Target, small ribosomal subunit protein bS20 from Bacteria candidate phyla: MPNLRTSIKDLRQTKRRTVFNDRLRNRIKKATKRFNTLIEEKKLDEATKALPQVNKVLDKAAKKHIIKKGNASRNKSRLASKLNKLAQDNVNTSKKSD

Starting nanobody, numbered sequentially along the chain: QVQLQESGGGLVQAGGSLRLSCAASAADIRDYIMGWYRQAPGKERAAAAAAFVYPGGTAADSVKGRFTISRDNAKNTVYLQMNSLKPEDTAVYYCAARRFGENSRWYWGQGTQVTVSS

A model of the two together, with the target as the first chain:
Amino acid sequence: MPNLRTSIKDLRQTKRRTVFNDRLRNRIKKATKRFNTLIEEKKLDEATKALPQVNKVLDKAAKKHIIKKGNASRNKSRLASKLNKLAQDNVNTSKKSD
Amino acid sequence: QVQLQESGGGLVQAGGSLRLSCAASAADIRDYIMGWYRQAPGKERAAAAAAFVYPGGTAADSVKGRFTISRDNAKNTVYLQMNSLKPEDTAVYYCAARRFGENSRWYWGQGTQVTVSS
């Protein structure tokens, strides 16, 4: 005996959650692409500024159960490794200039 | 220009821990990208755990889980916490710094010896 109002409420809640989840997945994709572009262009300072924003979106997605906690951790580690490698390459280039 | 002094090295048993310190002077570490490097006997200098501290107060995550980099702005000092040490971690550990936002050089400390015995 569920009434019509209860069923409509459940459908509206499901739709809002779907829109929210899709928007957050898109934010992850866009932020990650920007970070990777900065890495490919060897823009150490700009990539350094971008990494916290990507990590924030990954952490939010894990908190909302859109991605698994382990998935978020692996992605953050992979992105940090890219930034650290870019910094190391910058160090090695400077050493040769010395 | 920034001057860097490492300390905290020494002899430690395998499985043990050490905390290295890099005290900076003549500059504010908040303006620098800073990292730890190591050089084992007969090998080229390489990033220790591939970890750096970046401007803005956000430390980069440590790589591989055994080494953690951190900073104390009040003491103008960067740390390398080394856990679960292994004989292959034996090396001279160097602190390096580059000023953020400039096409600048990297500055290096004198190094501190870490020796891990079996």

All structures and binding outcomes below are computed predictions, unsupported by any affinity measurement.

## Variant 1

With tryptophan in place of the nanobody's Tyr54 (CDR2) and aspartate in place of Gly101 (CDR3), predicted affinity fell sharply. Tyr54 had rested against target Thr48 and Leu83 and hydrogen-bonded to Asn84, while the Gly101 backbone had bonded to target Asp45. The variant could not be placed reliably. A larger ring may have crowded the site, or the new carboxylate may have repelled Asp45. The starting design remained the current lead.

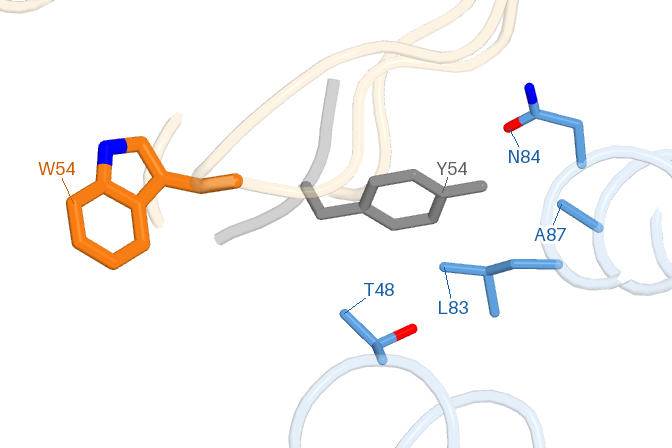
Tryptophan in place of Tyr54, overlaid on the earlier pose near target Thr48, Leu83 and Asn84, with the old side chain gray, the new one orange and target residues blue. Here and below, any dashes link polar atoms that lie close in one sampled model; the text follows the consensus of the predictions, so the two can differ.

## Variant 2

Serine in place of Arg98 and glutamine in place of Gly101, both in CDR3, caused a large fall in predicted affinity. No dependable complex emerged. Arg98 had formed a salt bridge with target Asp45 and a hydrogen bond with Asn90. Short, neutral serine cannot supply that charge pairing, although glutamine could also have disturbed the loop.

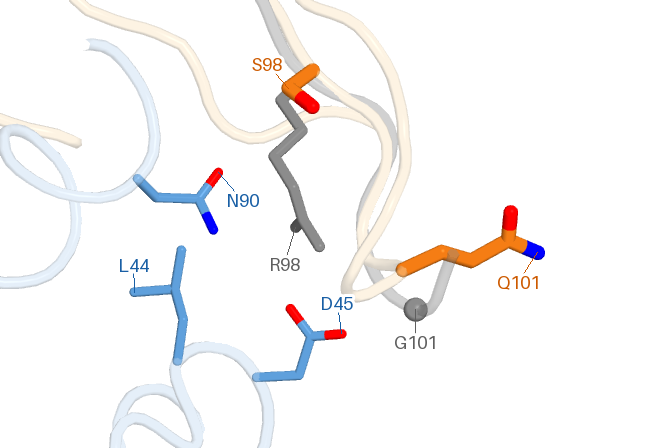
Serine in place of Arg98 and glutamine in place of Gly101, overlaid on the earlier pose near target Asp45 and Asn90.

## Variant 3

Phenylalanine in place of Tyr54 and methionine in place of Phe100 (CDR3) raised predicted affinity. Phe54 gave up the hydrogen bond but lay against target Thr48, Leu83, Asn84 and Ala87, suggesting that a nonpolar ring suited this partly hydrophobic patch. Met100 kept its predecessor's contacts with target Asp45, Thr48 and Lys49. Nanobody Ala60 reached target Ala80, while Tyr37 lost target Gln88. Both edits entered the current lead, their contributions unresolved.

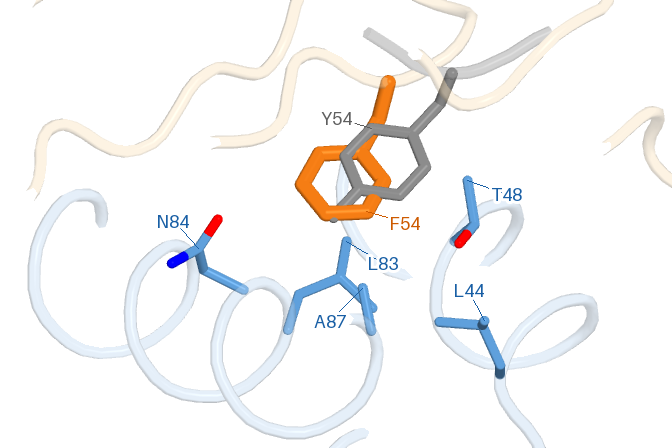
Phenylalanine in place of Tyr54, beside target Thr48, Leu83, Asn84 and Ala87.

## Variant 4

Tyrosine in place of both Ile33 (CDR1) and Trp106 (CDR3) lowered predicted affinity substantially. Ile33 had touched target Leu44, and Trp106 had covered target Val91 while hydrogen-bonding to Asn90. The variant's orientation was uncertain, but tyrosine may have been too bulky at 33 or unable to reproduce the indole's geometry at 106.

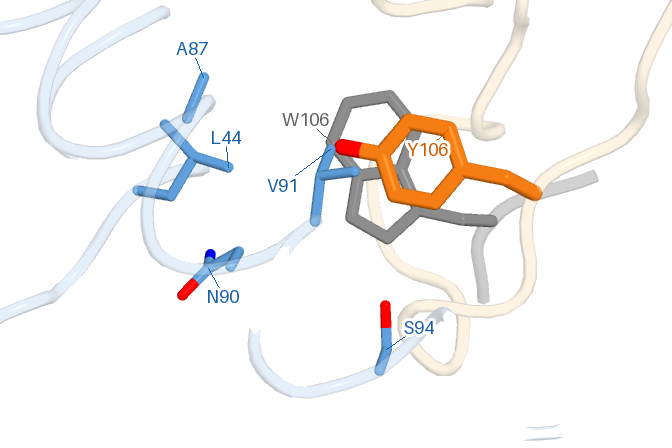
Tyrosine in place of Trp106, near target Ala87, Asn90 and Val91.

## Variant 5

This variant carried isoleucine in place of Ala50 (CDR2), methionine in place of Phe54 and aspartate in place of Gly101. Predicted affinity fell steeply, and no binding mode was credible. Ala50 had contacted target Gln88 and bonded through its backbone to Asn84. Added bulk there, loss of the ring at 54, or negative charge beside target Asp45 could each have contributed.

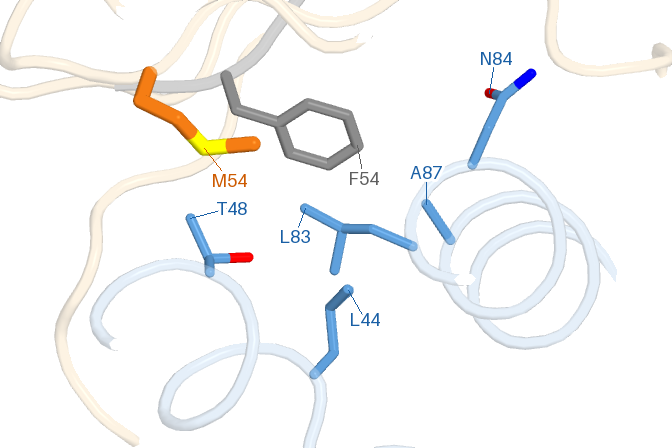
Methionine in place of Phe54, near target Thr48, Leu83 and Ala87.

## Variant 6

Alanine in place of Arg98, with lysine in place of both Met100 and Gly101, sent predicted affinity far down. The complex was poorly defined. The edits removed the arginine that paired with target Asp45 and put positive charge at a position adjoining target Lys49. Nearby lysines apparently could not stand in for a well-placed salt bridge.

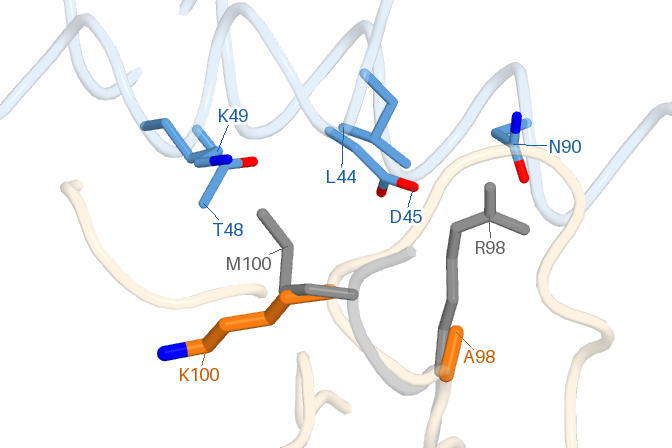
Lysine in place of Met100 and alanine in place of Arg98, overlaid on the earlier pose near target Asp45 and Lys49.

## Variant 7

With histidine in place of Phe52 and isoleucine in place of Val53, both in CDR2, predicted affinity rose. His52 kept the backbone hydrogen bond to target Asn84 and added a side-chain bond to it, still touching Ala87 and Gln88 but no longer Val91. A polar ring plausibly suited the asparagine's amide. Neither residue at 53 made steady target contact, though an indirect effect remained possible. Nanobody Tyr37 regained target Gln88, and this variant became the current lead.

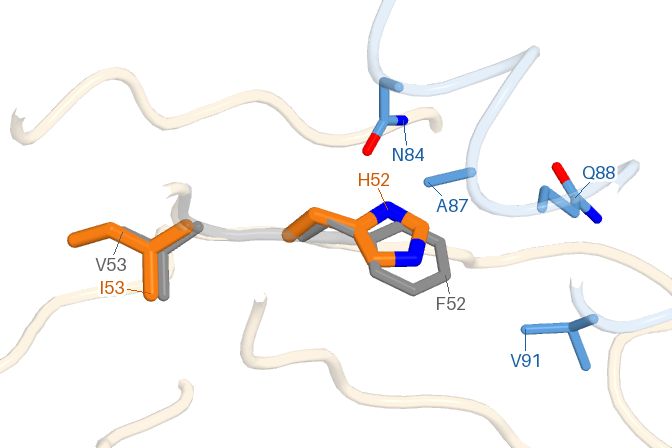
Histidine in place of Phe52 and isoleucine in place of Val53, with target Asn84, Ala87 and Gln88.

## Variant 8

Phenylalanine in place of Ile33, leucine in place of Phe54 and methionine in place of Thr58 (CDR2) produced a large drop in predicted affinity. Thr58 had sat against target Leu51 and Ala80. Without a trustworthy model of the complex, crowding at 33 or 58 could not be distinguished from loss of the flat ring at 54.

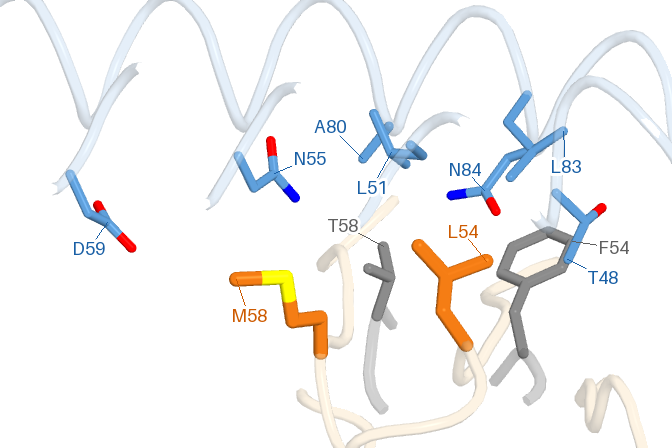
Leucine in place of Phe54 and methionine in place of Thr58, near target Leu51, Ala80 and Leu83.

## Variant 9

The edits were asparagine in place of Ala51 (CDR2), glutamine in place of Phe54 and phenylalanine in place of Tyr107 (CDR3). Predicted affinity fell heavily, with no convincing placement on the target. Ala51 had only grazed target Asn84, and Tyr107 had lacked a steady contact, so suspicion rested mainly on the polar amide introduced opposite target Leu83 and Ala87.

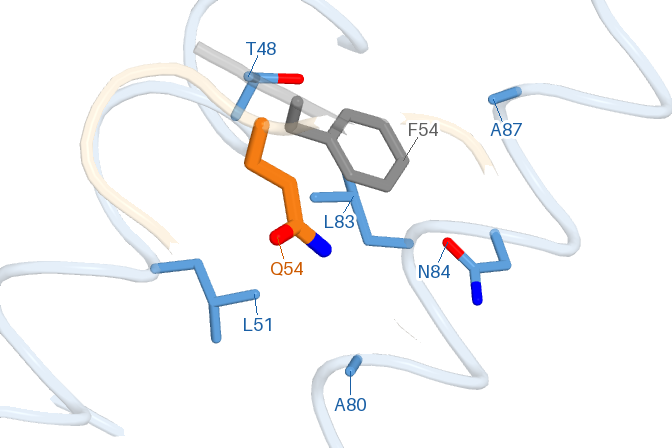
Glutamine in place of Phe54, near target Thr48, Leu83 and Ala87.

## Variant 10

Valine in place of Ala50, alanine in place of Thr58 and serine in place of Asn103 (CDR3) brought a rise in predicted affinity. Ala58 retained target Leu51 but not Ala80, and neither Val50 nor Ser103 engaged the target steadily. Nanobody Pro55 gained target Thr48, while Tyr37 lost target Gln88. CDR2 may have settled more favorably, but the contacts offered no clear explanation. All three edits passed into the current lead.

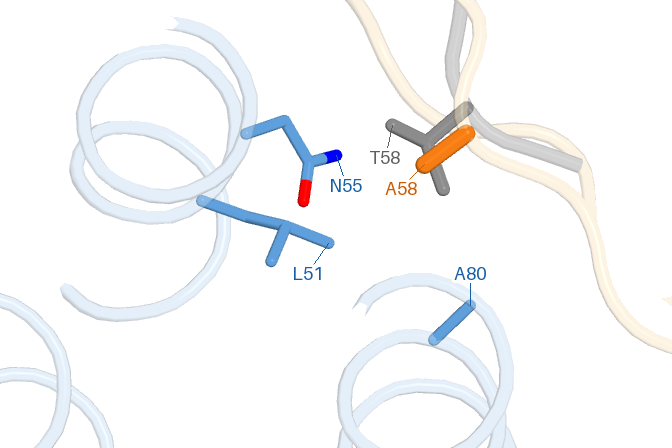
Alanine in place of Thr58, near target Leu51, Asn55 and Ala80.

## Variant 11

With phenylalanine in place of His52 and tyrosine in place of Phe54, both reversions, predicted affinity fell markedly. Tyr54 hydrogen-bonded to target Asn84 and the backbone of Leu83 and Asn84, but left Ala87. Position 52 and nanobody Ser62 lost their hydrogen bonds to target Asn84, although Ala60 gained one through its backbone. The new bonds apparently did not compensate for the old arrangement.

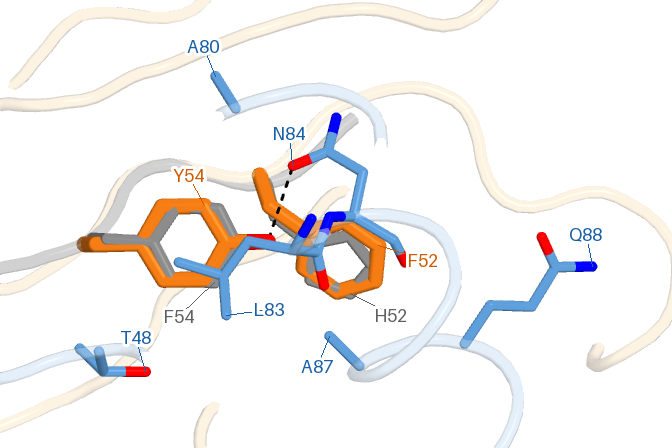
Tyrosine in place of Phe54 and phenylalanine in place of His52, around target Leu83, Asn84 and Ala87.

## Variant 12

Lysine in place of Phe54, tyrosine in place of Gly56 (CDR2) and threonine in place of Met100 cut predicted affinity severely. The binding geometry was left unresolved. Burying a charge against target Leu83 would probably be costly, tyrosine added bulk where glycine had brushed target Pro52, and threonine may have been too short to span target Asp45, Thr48 and Lys49.

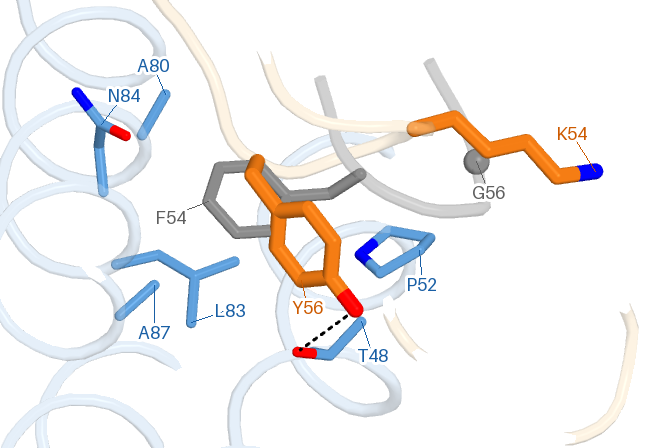
Lysine in place of Phe54 and tyrosine in place of Gly56, near target Pro52, Leu83 and Ala87.

## Variant 13

Given isoleucine in place of Phe54 and lysine in place of Arg99 (CDR3), the nanobody lost much of its predicted affinity. Ile54 touched target Thr48 and Pro52 but no longer reached Leu83, Asn84 or Ala87, and the His52 backbone bond to target Asn84 disappeared. Position 99 had no steady target contact either way, pointing to the shorter, branched side chain at 54 as the likelier cause.

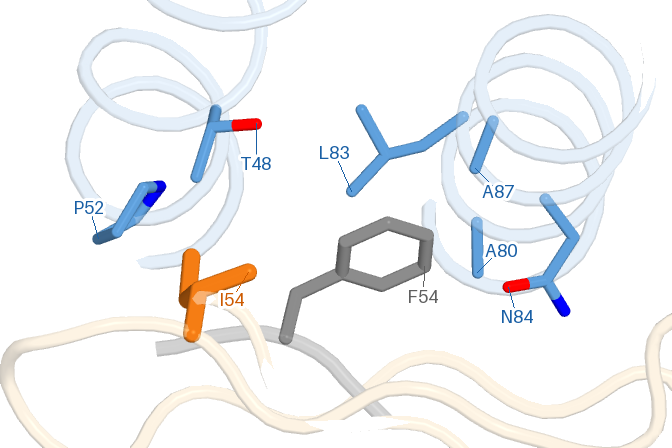
Isoleucine in place of Phe54, near target Thr48, Pro52 and Leu83.

## Variant 14

Tyrosine in place of Ala51 and leucine in place of Phe54 led to a steep fall in predicted affinity. Leu54 held target Thr48 and Leu83 but lost Asn84 and Ala87, while Tyr51, like alanine, merely skimmed target Asn84. Nanobody Pro55, Ala58 and Ala60 also lost contacts. Hydrophobicity alone seemed insufficient at 54, although Tyr51 may have distorted the loop.

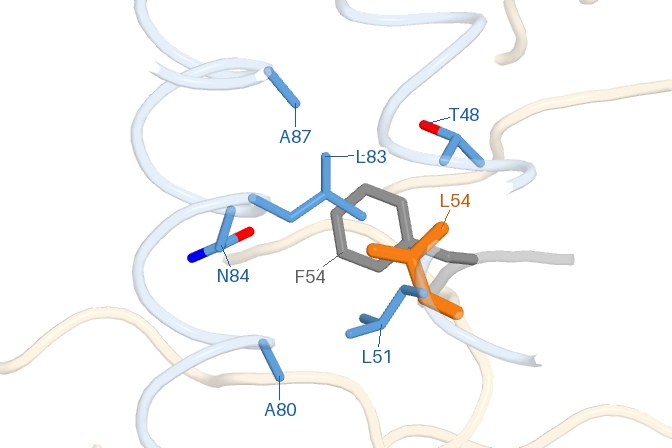
Leucine in place of Phe54, near target Thr48, Leu83, Asn84 and Ala87.

## Variant 15

With tryptophan in place of Ala58 and isoleucine in place of Met100, predicted affinity dropped considerably. Trp58 met target Ser81 and Asn84 instead of Leu51, and the His52 backbone bond to target Asn84 was lost, suggesting that the indole displaced its neighbors. Ile100 kept target Thr48 and Lys49 but fell short of Asp45.

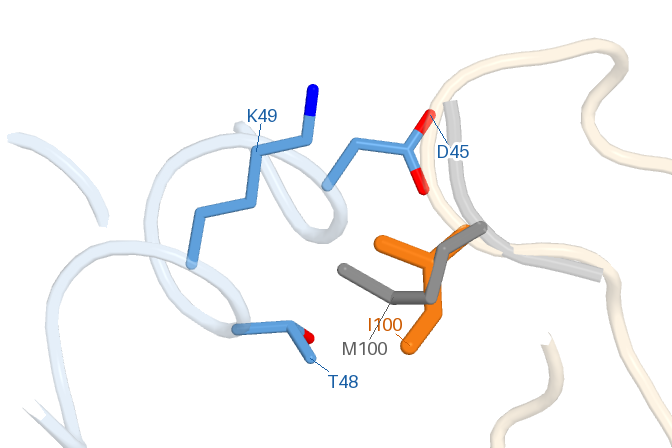
Isoleucine in place of Met100, near target Asp45, Thr48 and Lys49.

## Variant 16

Asparagine in place of His52 and isoleucine in place of Phe54 left predicted affinity far lower. The nanobody shifted on the target, with Asn52 touching target Thr48 and Ile54 touching Thr48 and Pro52. Both positions lost target Asn84 and Ala87, consistent with the two rings having anchored CDR2 there.

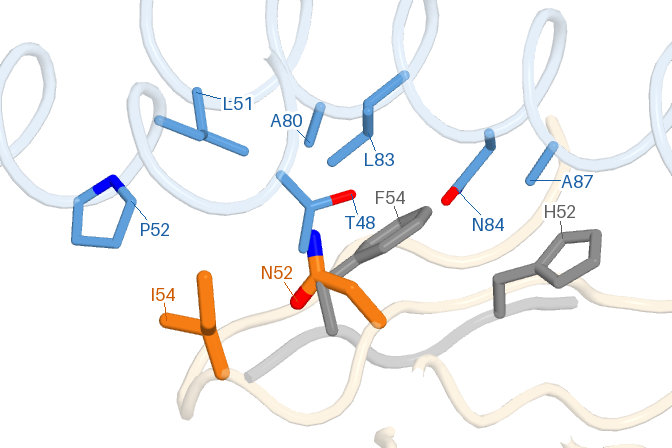
Isoleucine in place of Phe54 and asparagine in place of His52, with target Thr48, Pro52 and Asn84.

## Variant 17

This variant combined tyrosine in place of Ala59 (CDR2), glutamine in place of Arg99 and alanine in place of Gly101. Predicted affinity fell greatly. In a shifted complex, Tyr59 only grazed target Ser81 and Asn84, Gln99 made no steady contact, and position 101 lost its light touch on target Asp45. The unedited Phe54 left target Asn84 and Ala87, and His52 lost its backbone bond, so the damage was probably indirect.

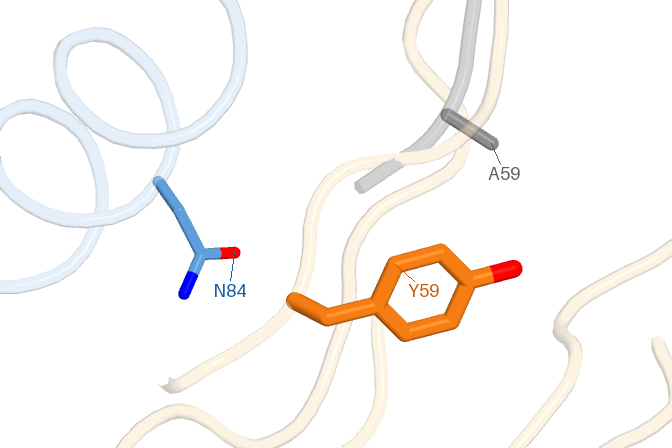
Tyrosine in place of Ala59 near target Asn84, with the earlier nanobody overlaid on the new pose.

## Variant 18

Glycine in place of Ile33, tryptophan in place of Phe54 and alanine in place of Gly101 sharply reduced predicted affinity. Gly33 relinquished target Leu44 and Thr48. Trp54 reached Leu44 but left Asn84, and Ala101 made no steady contact. Backbone bonds formed from nanobody Ala47 and Ala49 to target Gln88, while that from His52 to target Asn84 broke. The larger ring apparently could not offset these losses.

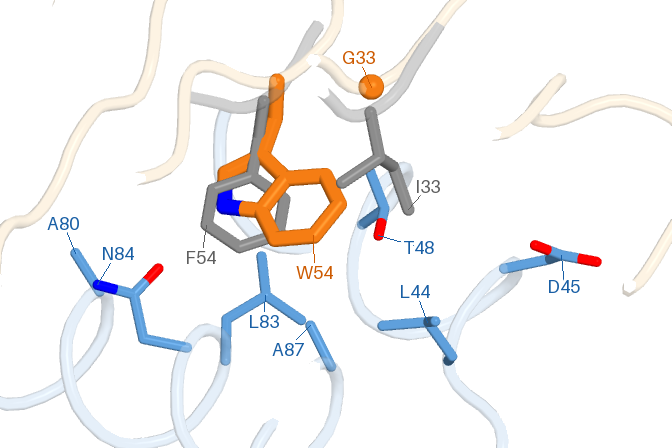
Tryptophan in place of Phe54 and glycine in place of Ile33, near target Leu44, Thr48 and Leu83.

## Variant 19

With phenylalanine in place of both His52 and Met100, and tyrosine in place of Phe54, predicted affinity fell far below that of the current lead. Position 52 lost its hydrogen bonds to target Asn84, Tyr54 bonded to the target backbone but left Ala87, and Phe100 lost target Thr48. Since variant 11 had fared poorly with the same CDR2 edits, Phe100 was not needed to explain the fall.

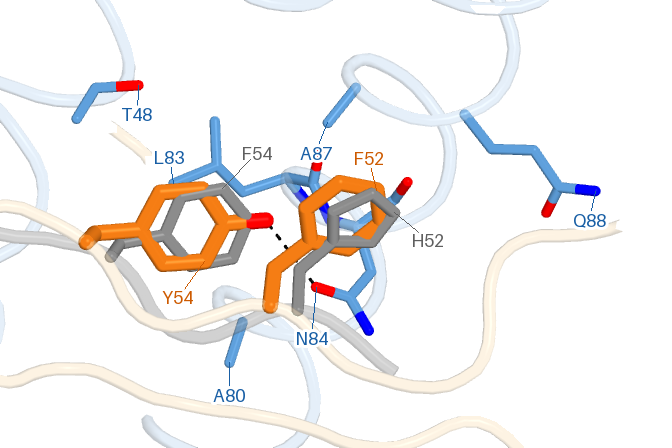
Tyrosine in place of Phe54 and phenylalanine in place of His52, with target Leu83, Asn84 and Gln88.

## Final design

Variant 10 was the best overall, with a confidently modelled interface and predicted affinity far above the start. It retained Val50, His52, Ile53, Phe54, Ala58, Met100 and Ser103.

Final sequence: QVQLQESGGGLVQAGGSLRLSCAASAADIRDYIMGWYRQAPGKERAAAAVAHIFPGGAAADSVKGRFTISRDNAKNTVYLQMNSLKPEDTAVYYCAARRMGESSRWYWGQGTQVTVSS

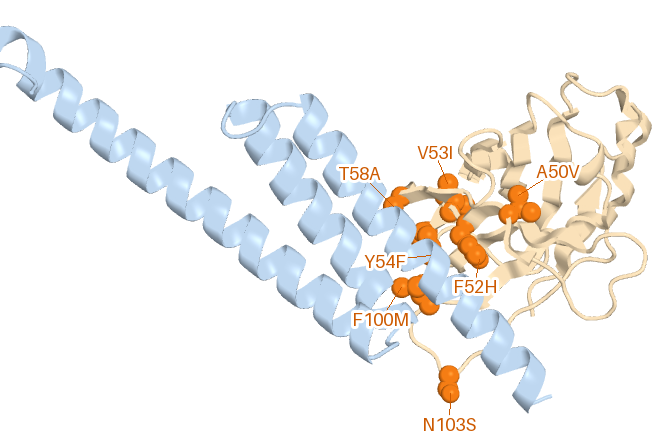
The final complex, with the target pale blue, the nanobody pale orange and side chains that differ from the start as orange spheres.

## What the predictions favor

On this helical surface, the predictions favor a compact polar ring at nanobody position 52, where histidine hydrogen-bonded to target Asn84 alongside Ser62. At 54 they favor a nonpolar ring spanning target Thr48, Leu83, Asn84 and Ala87. Every variant that replaced Phe54 had much lower predicted affinity, whether the replacement was aliphatic, polar, charged or a larger ring.

In CDR3, they favor arginine at 98 to pair with target Asp45, flexible methionine at 100 along Asp45, Thr48 and Lys49, and tryptophan at 106 against Ala87, Asn90 and Val91. Hydrophobic support came from nanobody Ile33 at target Leu44, and from framework Tyr37 and Trp108 at target Val91.

The predictions argue against bulky residues at nanobody positions 33 and 58, replacing Gly101, removing Arg98, and disturbing the His52 bonds to target Asn84. Because every variant combined edits, these single-position preferences remain inferences.